The target is the N-terminal domain of a bacterial DjlA-type co-chaperone.

Target sequence: MRAVVAAVVFSDLSIRPTERRMVGRVVERYTGESLDEAGVENLLRTARARWGDPLARLGRLAAVLHPRAKRQIVGAAYLVCTADREMHPEESRLLVRIGEALDMAPREVRAAIEEAKGGAPVR

Its site is mostly helical, a hydrophobic surface bordered by charged residues. The starting design is a 67-residue minibinder with three helices.

Starting sequence: SSLVRRFKRMRRLLERLIEQILEEQEEETGIEVSEEDIDEFIDILMPLLKRSPGMLVIFLAMKGKNN

Predicted complex (target, then binder):
Amino acid sequence: MRAVVAAVVFSDLSIRPTERRMVGRVVERYTGESLDEAGVENLLRTARARWGDPLARLGRLAAVLHPRAKRQIVGAAYLVCTADREMHPEESRLLVRIGEALDMAPREVRAAIEEAKGGAPVR
Amino acid sequence: SSLVRRFKRMRRLLERLIEQILEEQEEETGIEVSEEDIDEFIDILMPLLKRSPGMLVIFLAMKGKNN
Repeated sequence: MRAVVAAVVFSDLSIRPTERRMVGRVVERYTGESLDEAGVENLLRTARARWGDPLARLGRLAAVLHPRAKRQIVGAAYLVCTADREMHPEESRLLVRIGEALDMAPREVRAAIEEAKGGAPVR
Repeated sequence: SSLVRRFKRMRRLLERLIEQILEEQEEETGIEVSEEDIDEFIDILMPLLKRSPGMLVIFLAMKGKNN
């Protein structure tokens, strides 16, 4: 269960006070464990130490990817990010970082996004 | 409940797209990617793509159930 929080505590992600309270509420709902603020901080620190950097993990998986597949994966990530209509600026920056982990130049990432826009399913 | 439903819908969309991409790569290159690798890929990407605190904690809770 405690490993479950690792994605929230990636080294580059900041956690706002409202986000910390949300973490406590969701943990209590799904596990029954009641955490005070110090308990939430300890949970996040432990998860960060255990899970490591998800972008580094992505880079290792990318070793088996053909360059076309890398572009398509960035495009797929874009389509998922925009499924709710609008992409948040932080999501845009994350797409660039995902492309970087896949060993793509920033212009290649932008081109992959433009390709996904032009080829996106109408339905 | 609404947040969980939205998370599951987004995860299924990403999974479908990644499977399609990797199947096309396998057909072109002959390099097979296991289902476990696909699942790992999705588990890494989902929390990065949606930085909503509620979505991230729901994802982590669901992953913990799979232990």

Binder helix 1 lies along target I73, A76 and V80, helix 2 crosses target P54 and L58, and helix 3 reaches target V23 and V26. All structures are computer models, and the binding effects are predicted from them rather than measured. Each mutant is made from the baseline, the best design so far, and compared with it.

## Mutant 1

Model output for V to I at position 4: unaltered binding to the target. Neither side chain makes steady contact from this spot in helix 1, so the extra carbon likely has nothing to bury against. The starting design remains the baseline.

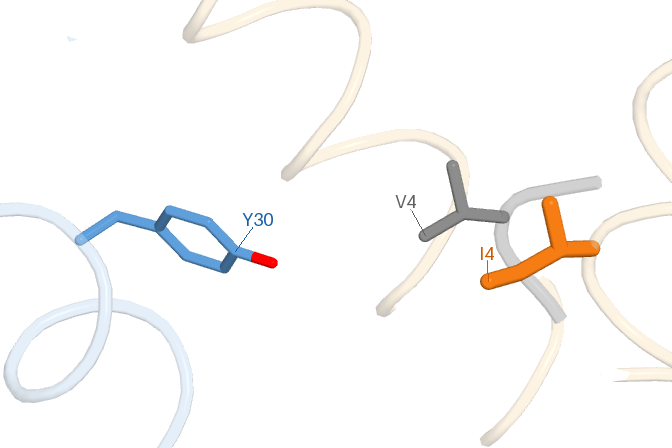
V to I at position 4 near target Y30, with the old side chain gray, the new one orange and target residues blue. Dashes in these pictures mark polar contacts in a single prediction; a bond that most other predictions lack is treated as absent in the text.

## Mutant 2

P to L at position 47 gives a predicted binder far stronger than the baseline. In helix 2, proline touched target A7, whereas leucine rests on target W51 and P54. The binder shifts, bringing its D43 to target W51, L48 to target L55 and I58 to target Y30, while its L49 leaves target V80. Leucine probably helps by covering nonpolar rings, and perhaps by restoring a helical backbone hydrogen bond. This becomes the baseline.

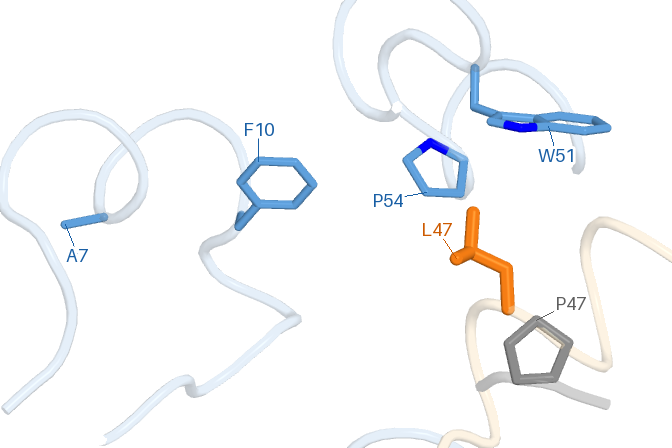
P to L at position 47, with target A7, F10, W51 and P54.

## Mutant 3

It would seem that L to T at position 47, L to F at 60 and K to R at 63 leave predicted affinity lower. Binder T47 keeps target P54 but not W51, F60 trades target L43 for V8, and R63 makes no steady contact. The pose moves, and binder D43 and F59 also lose target W51. Uncovering that tryptophan may be the cost. The baseline stays.

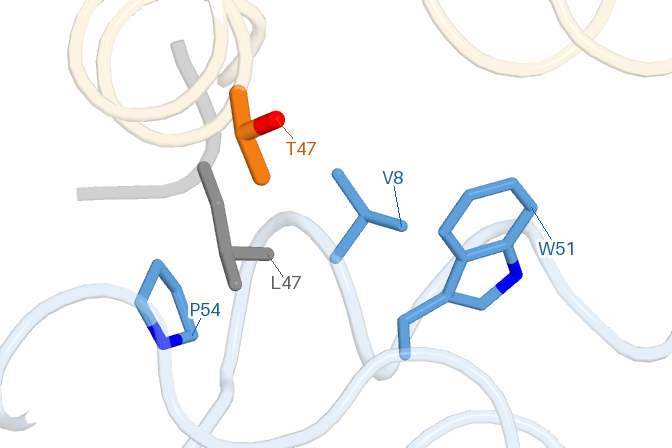
L to T at position 47, with target V8, W51 and P54.

## Mutant 4

The mutations are L to I at position 60, A to V at 61, G to A at 64 and K to Y at 65; the predicted class is affinity-enhancing. Binder I60 moves from target L43 to L44 and A47. The other positions, previously without steady contact, now engage: V61 with target V26 and V27, A64 with L43, and Y65 with V27, Y30, T31 and L43. Binder N66 also hydrogen-bonds to target Y30. Helix 3 seems to gain a fuller hydrophobic face, though no single mutation can be credited. All are carried forward.

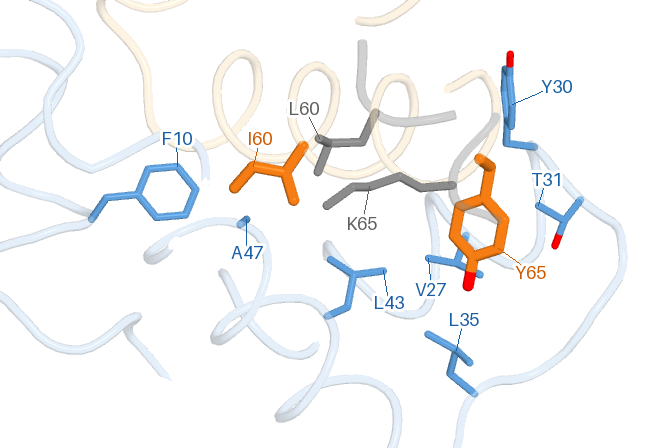
K to Y at position 65 and L to I at 60, with target V27, Y30, T31, L43 and A47.

## Mutant 5

With L to I at position 13, I to L at 21, L to F at 22 and R to Y at 51, the model suggests much worse binding. No reliable complex emerges, so the cause is unclear. In the baseline, which stays, binder L13 covers target V80, I21 sits against target A69, Q72 and I73, L22 grazes target L65, and R51 forms a salt bridge with target E91.

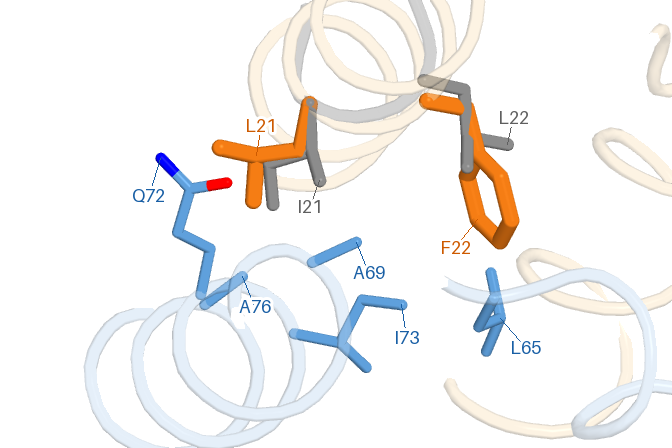
I to L at position 21 and L to F at 22, overlaid on the baseline pose near target L65, A69, Q72 and I73.

## Mutant 6

Carrying R to H at position 51, L to E at 56, V to S at 57 and Y to H at 65, the binder is expected to be much weaker. Its H51 loses the bridge to target E91, S57 keeps target V23 but loses M22 and V26, and H65 only brushes target Y30. Position 56 has no steady contact either way. Smaller, more polar side chains probably cover this hydrophobic patch poorly. The set is dropped.

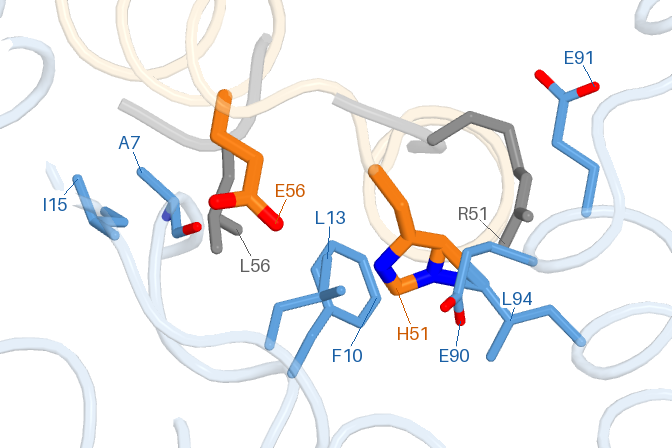
R to H at position 51 and L to E at 56, with target F10, E90, E91 and L94.

## Mutant 7

Model output for V to A at position 57: essentially unchanged binding. Alanine still reaches target M22, V23 and V26, and binder V61 picks up target Y30. A small nonpolar group appears sufficient here. The baseline keeps valine.

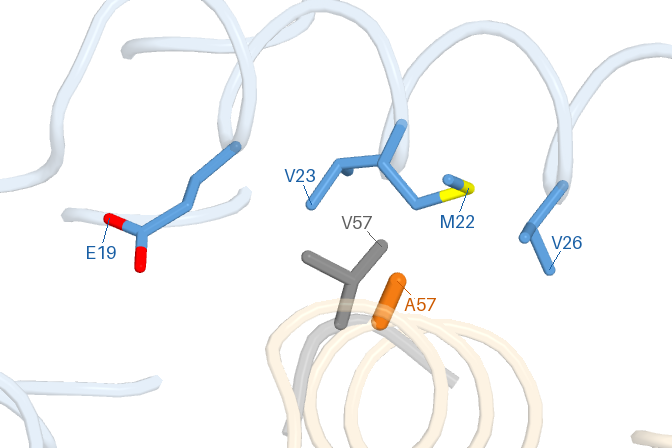
V to A at position 57, with target E19, M22, V23 and V26.

## Mutant 8

The mutant with L to M at position 17, R to G at 51 and Y to F at 65 is predicted to be far weaker. Binder M17 adds target L79 to A76, but G51 cannot bridge to target E91, and F65 retains target Y30 and T31 while losing V27 and L43. These losses plausibly outweigh the gain, and the baseline stands.

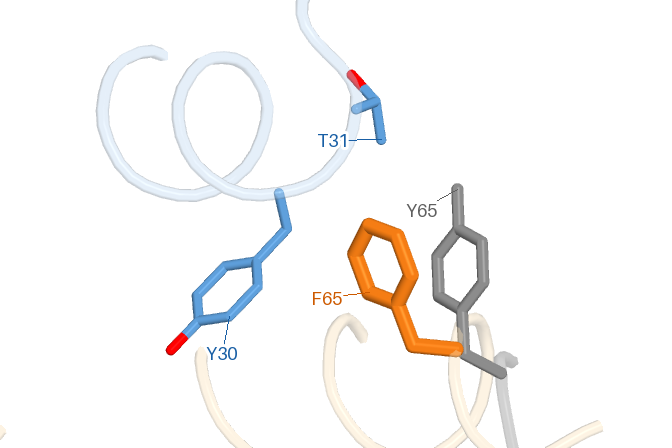
Y to F at position 65 beside target Y30 and T31, with the baseline binder overlaid on the new pose.

## Mutant 9

It would seem that L to F at position 14, I to Y at 21 and L to F at 49 leave computed affinity far lower. The model cannot place this binder with confidence. The original side chains meet target V80, the A69 and I73 patch, and A77 and C81, respectively. Aromatic rings may be too bulky there. None is kept.

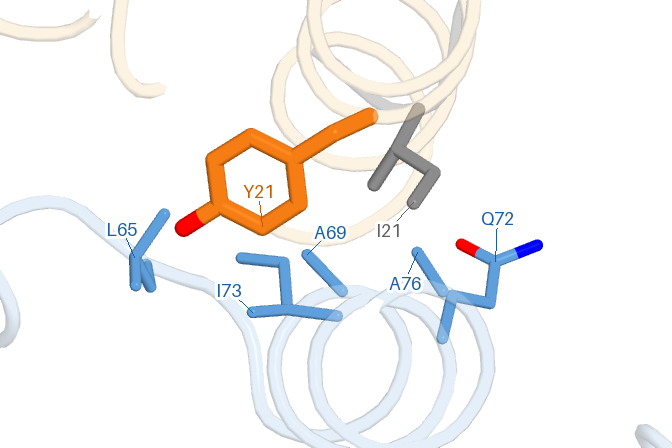
I to Y at position 21, overlaid on the baseline pose near target A69, Q72, I73 and A76.

## Mutant 10

The mutation is M to F at position 10; the predicted class is affinity-reducing. Both side chains lie against target V80 from helix 1, so the contacts do not explain the drop. Flexible methionine may simply fit better, and it stays.

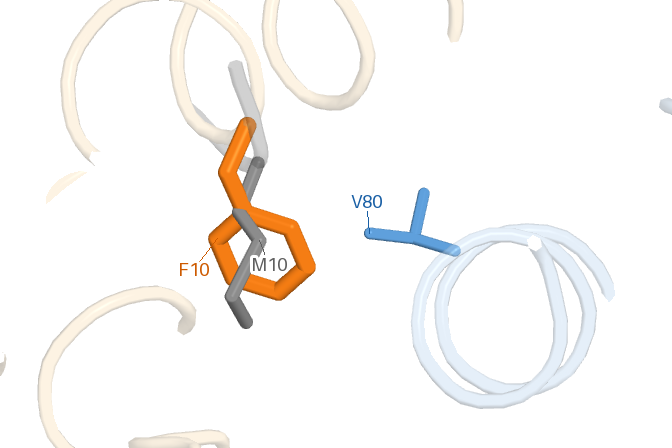
M to F at position 10, with target V80.

## Mutant 11

With T to Q at position 29, L to V at 56 and F to M at 59, modelled binding is much worse. Binder Q29 keeps target H66, and position 56 still lacks steady contact. M59 gives up target W51 and only grazes V4, while binder D43 and L47 also leave W51. Binder E40 reaches the tryptophan instead, apparently a poor substitute for nonpolar cover. The baseline is unchanged.

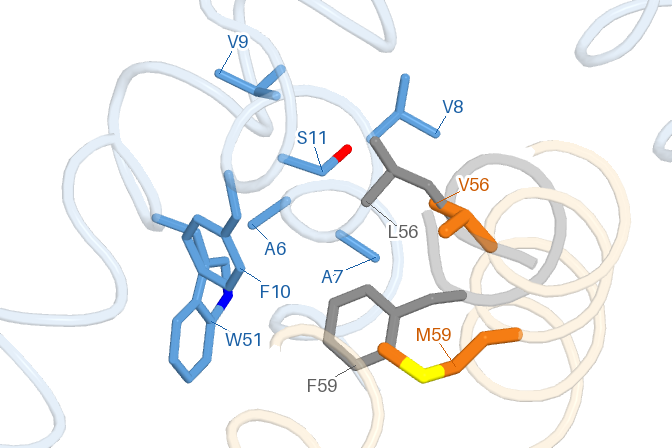
L to V at position 56 and F to M at 59, with target A7, V8, F10 and W51.

## Mutant 12

Carrying I to F at position 21, Q to L at 25 and Y to F at 65, the binder is expected to be far weaker. No dependable pose is found. Binder Q25 had hydrogen-bonded to the backbone of target V64 and H66, which a leucine side chain cannot do, though the other mutations could also be responsible. The set is dropped.

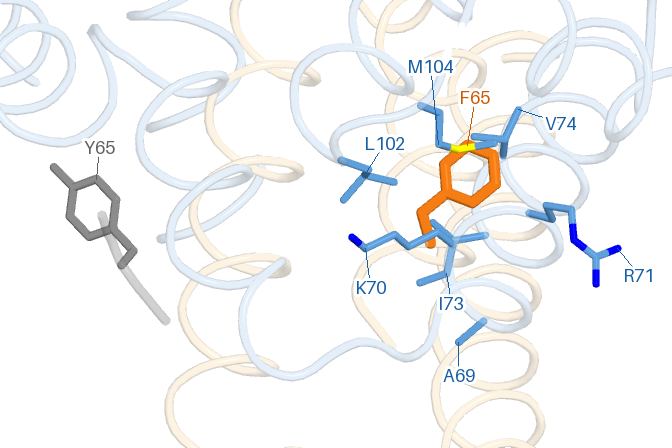
Y to F at position 65, overlaid on the baseline pose, with target A69, K70, I73 and V74.

## Mutant 13

Model output for L to A at position 48, R to F at 51 and F to N at 59: heavily impaired binding. In a shifted pose, binder A48 keeps target I98 but loses P54 and L55. F51 exchanges the bridge to target E91 for contact with V80 and C81, and N59 leaves target W51. Lost packing and lost charge pairing may both matter. The baseline stays.

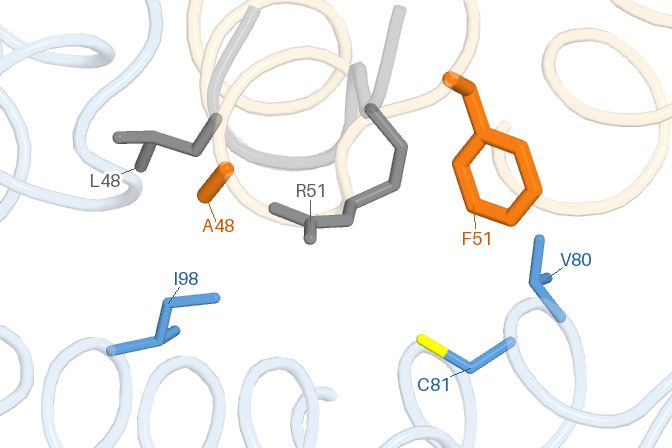
R to F at position 51 and L to A at 48 near target V80, C81 and I98, with the baseline binder overlaid on the new pose.

## Mutant 14

The mutant with L to M at position 49, F to E at 59 and N to I at 66 is predicted to be much weaker. Binder M49 swaps target I98 for V80, and I66 touches target Y30 without the hydrogen bond. The pose shifts, and both E59 and binder K63 lose target W51, again suggesting that this ring needs cover. Nothing is carried forward.

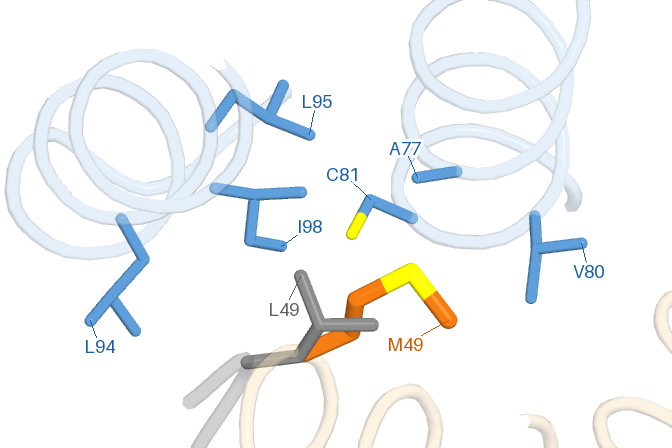
L to M at position 49, with target A77, V80, C81 and I98.

## Mutant 15

It would seem that K to V at position 63 leaves predicted affinity far lower. Lysine lay against target W51, and with valine no trustworthy complex is modelled. Valine may be too short to reach the ring, and it also suits a helix less well. Lysine stays.

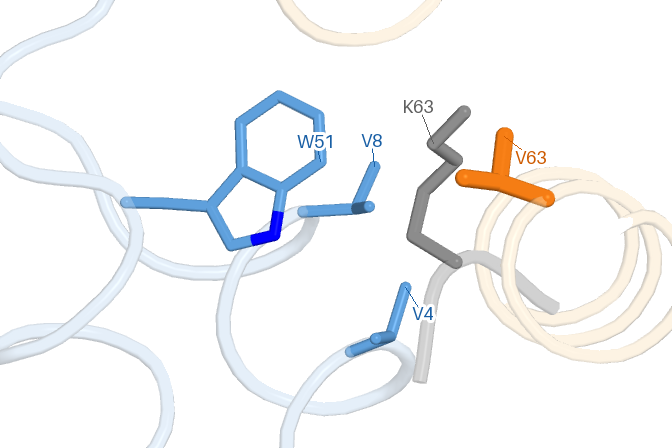
K to V at position 63, with target V4, V8 and W51.

## Mutant 16

The mutation is R to L at position 51; the predicted class is affinity-reducing. From the loop after helix 2, leucine touches target C81 and E91 but cannot form arginine's salt bridge. Target E91 probably prefers a polar partner. The baseline holds.

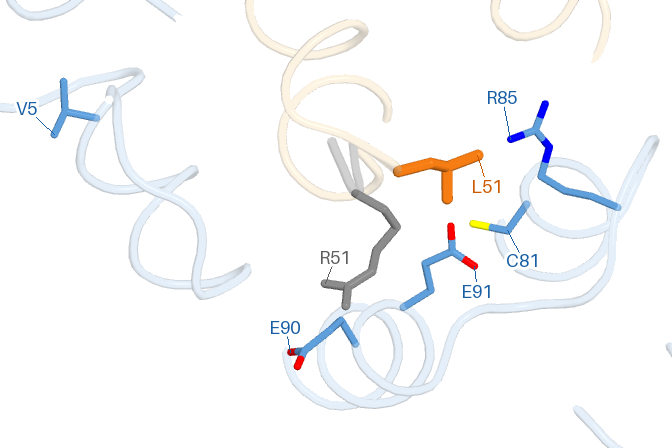
R to L at position 51, with target C81, R85, E90 and E91.

## Mutant 17

With F to L at position 41, R to Q at 51 and I to V at 58, modelled binding is better. Binder Q51 replaces the salt bridge with hydrogen bonds to target R85 and E91. L41 keeps target L61 but loses L58, L65 and I73, while position 58 only skims target V26 either way. Glutamine can both donate and accept hydrogen bonds, which may suit these oppositely charged neighbors, but its effect is not isolated. This becomes the baseline.

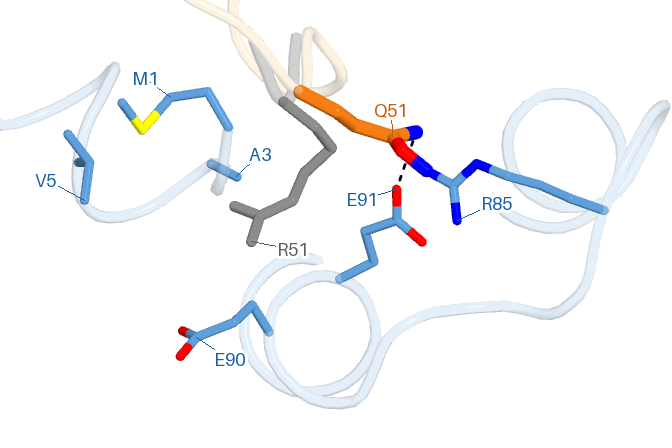
R to Q at position 51, with target R85, E90 and E91.

## Mutant 18

Carrying I to F at position 44, the binder is expected to be far weaker. The ring keeps target P54 and L58 and trades R57 for A101, while binder D43 and L47 lose target W51. Its bulk may push helix 2 out of place. Isoleucine stays.

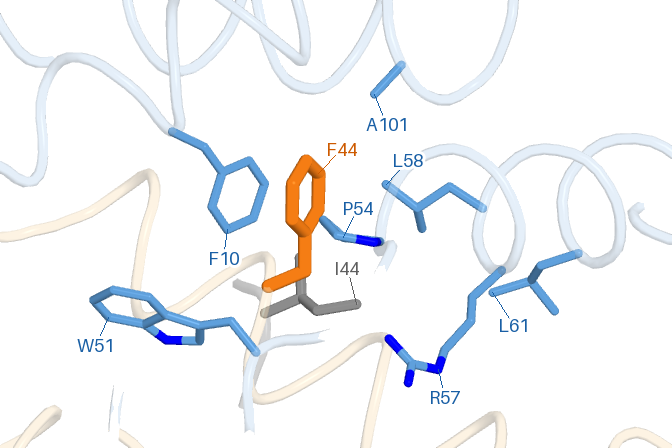
I to F at position 44, with target W51, P54, R57, L58 and A101.

## What the target wants

The best design is mutant 17, which includes the mutations of mutants 2 and 4. It has a confidently modelled interface and is predicted to bind far better than the start.

Final sequence: SSLVRRFKRMRRLLERLIEQILEEQEEETGIEVSEEDIDELIDILMLLLKQSPGMLVVFIVMKAYNN

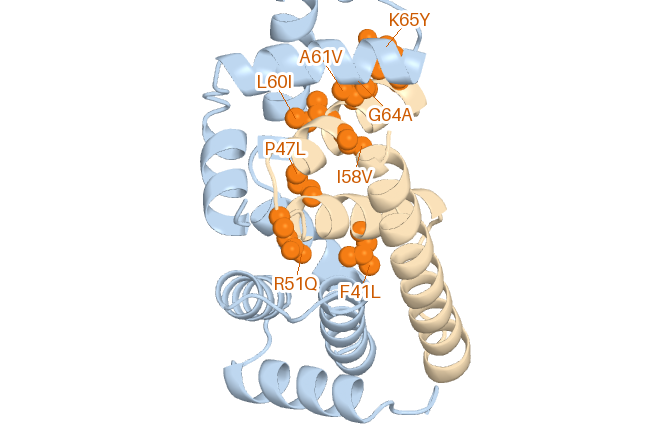
The final complex, with the target pale blue, the binder pale orange and side chains that differ from the start as orange spheres.

The predictions favor nonpolar cover around target W51 and P54, from binder L47, I44, L48, F59 and the long side chain of K63. Along helix 3, they favor a small nonpolar residue at 57, followed by I60, V61, A64 and Y65 against the patch spanning target V26, V27, Y30 and L43. Helix 1 keeps aliphatic side chains at 10, 13, 14, 17, 18 and 21, facing target I73, A76 and V80.

At the rim, the favored designs have glutamine or arginine at binder position 51 for target E91. They also retain the hydrogen bonds from binder Q25 and N66, and salt bridges to target R57, R68 and D84.

The predictions argue against phenylalanine at binder positions 10 and 44, leucine at 51 and valine at 63. Replacing binder I21, F59 or Y65 also looks risky, although those positions were only changed away from these residues alongside other mutations.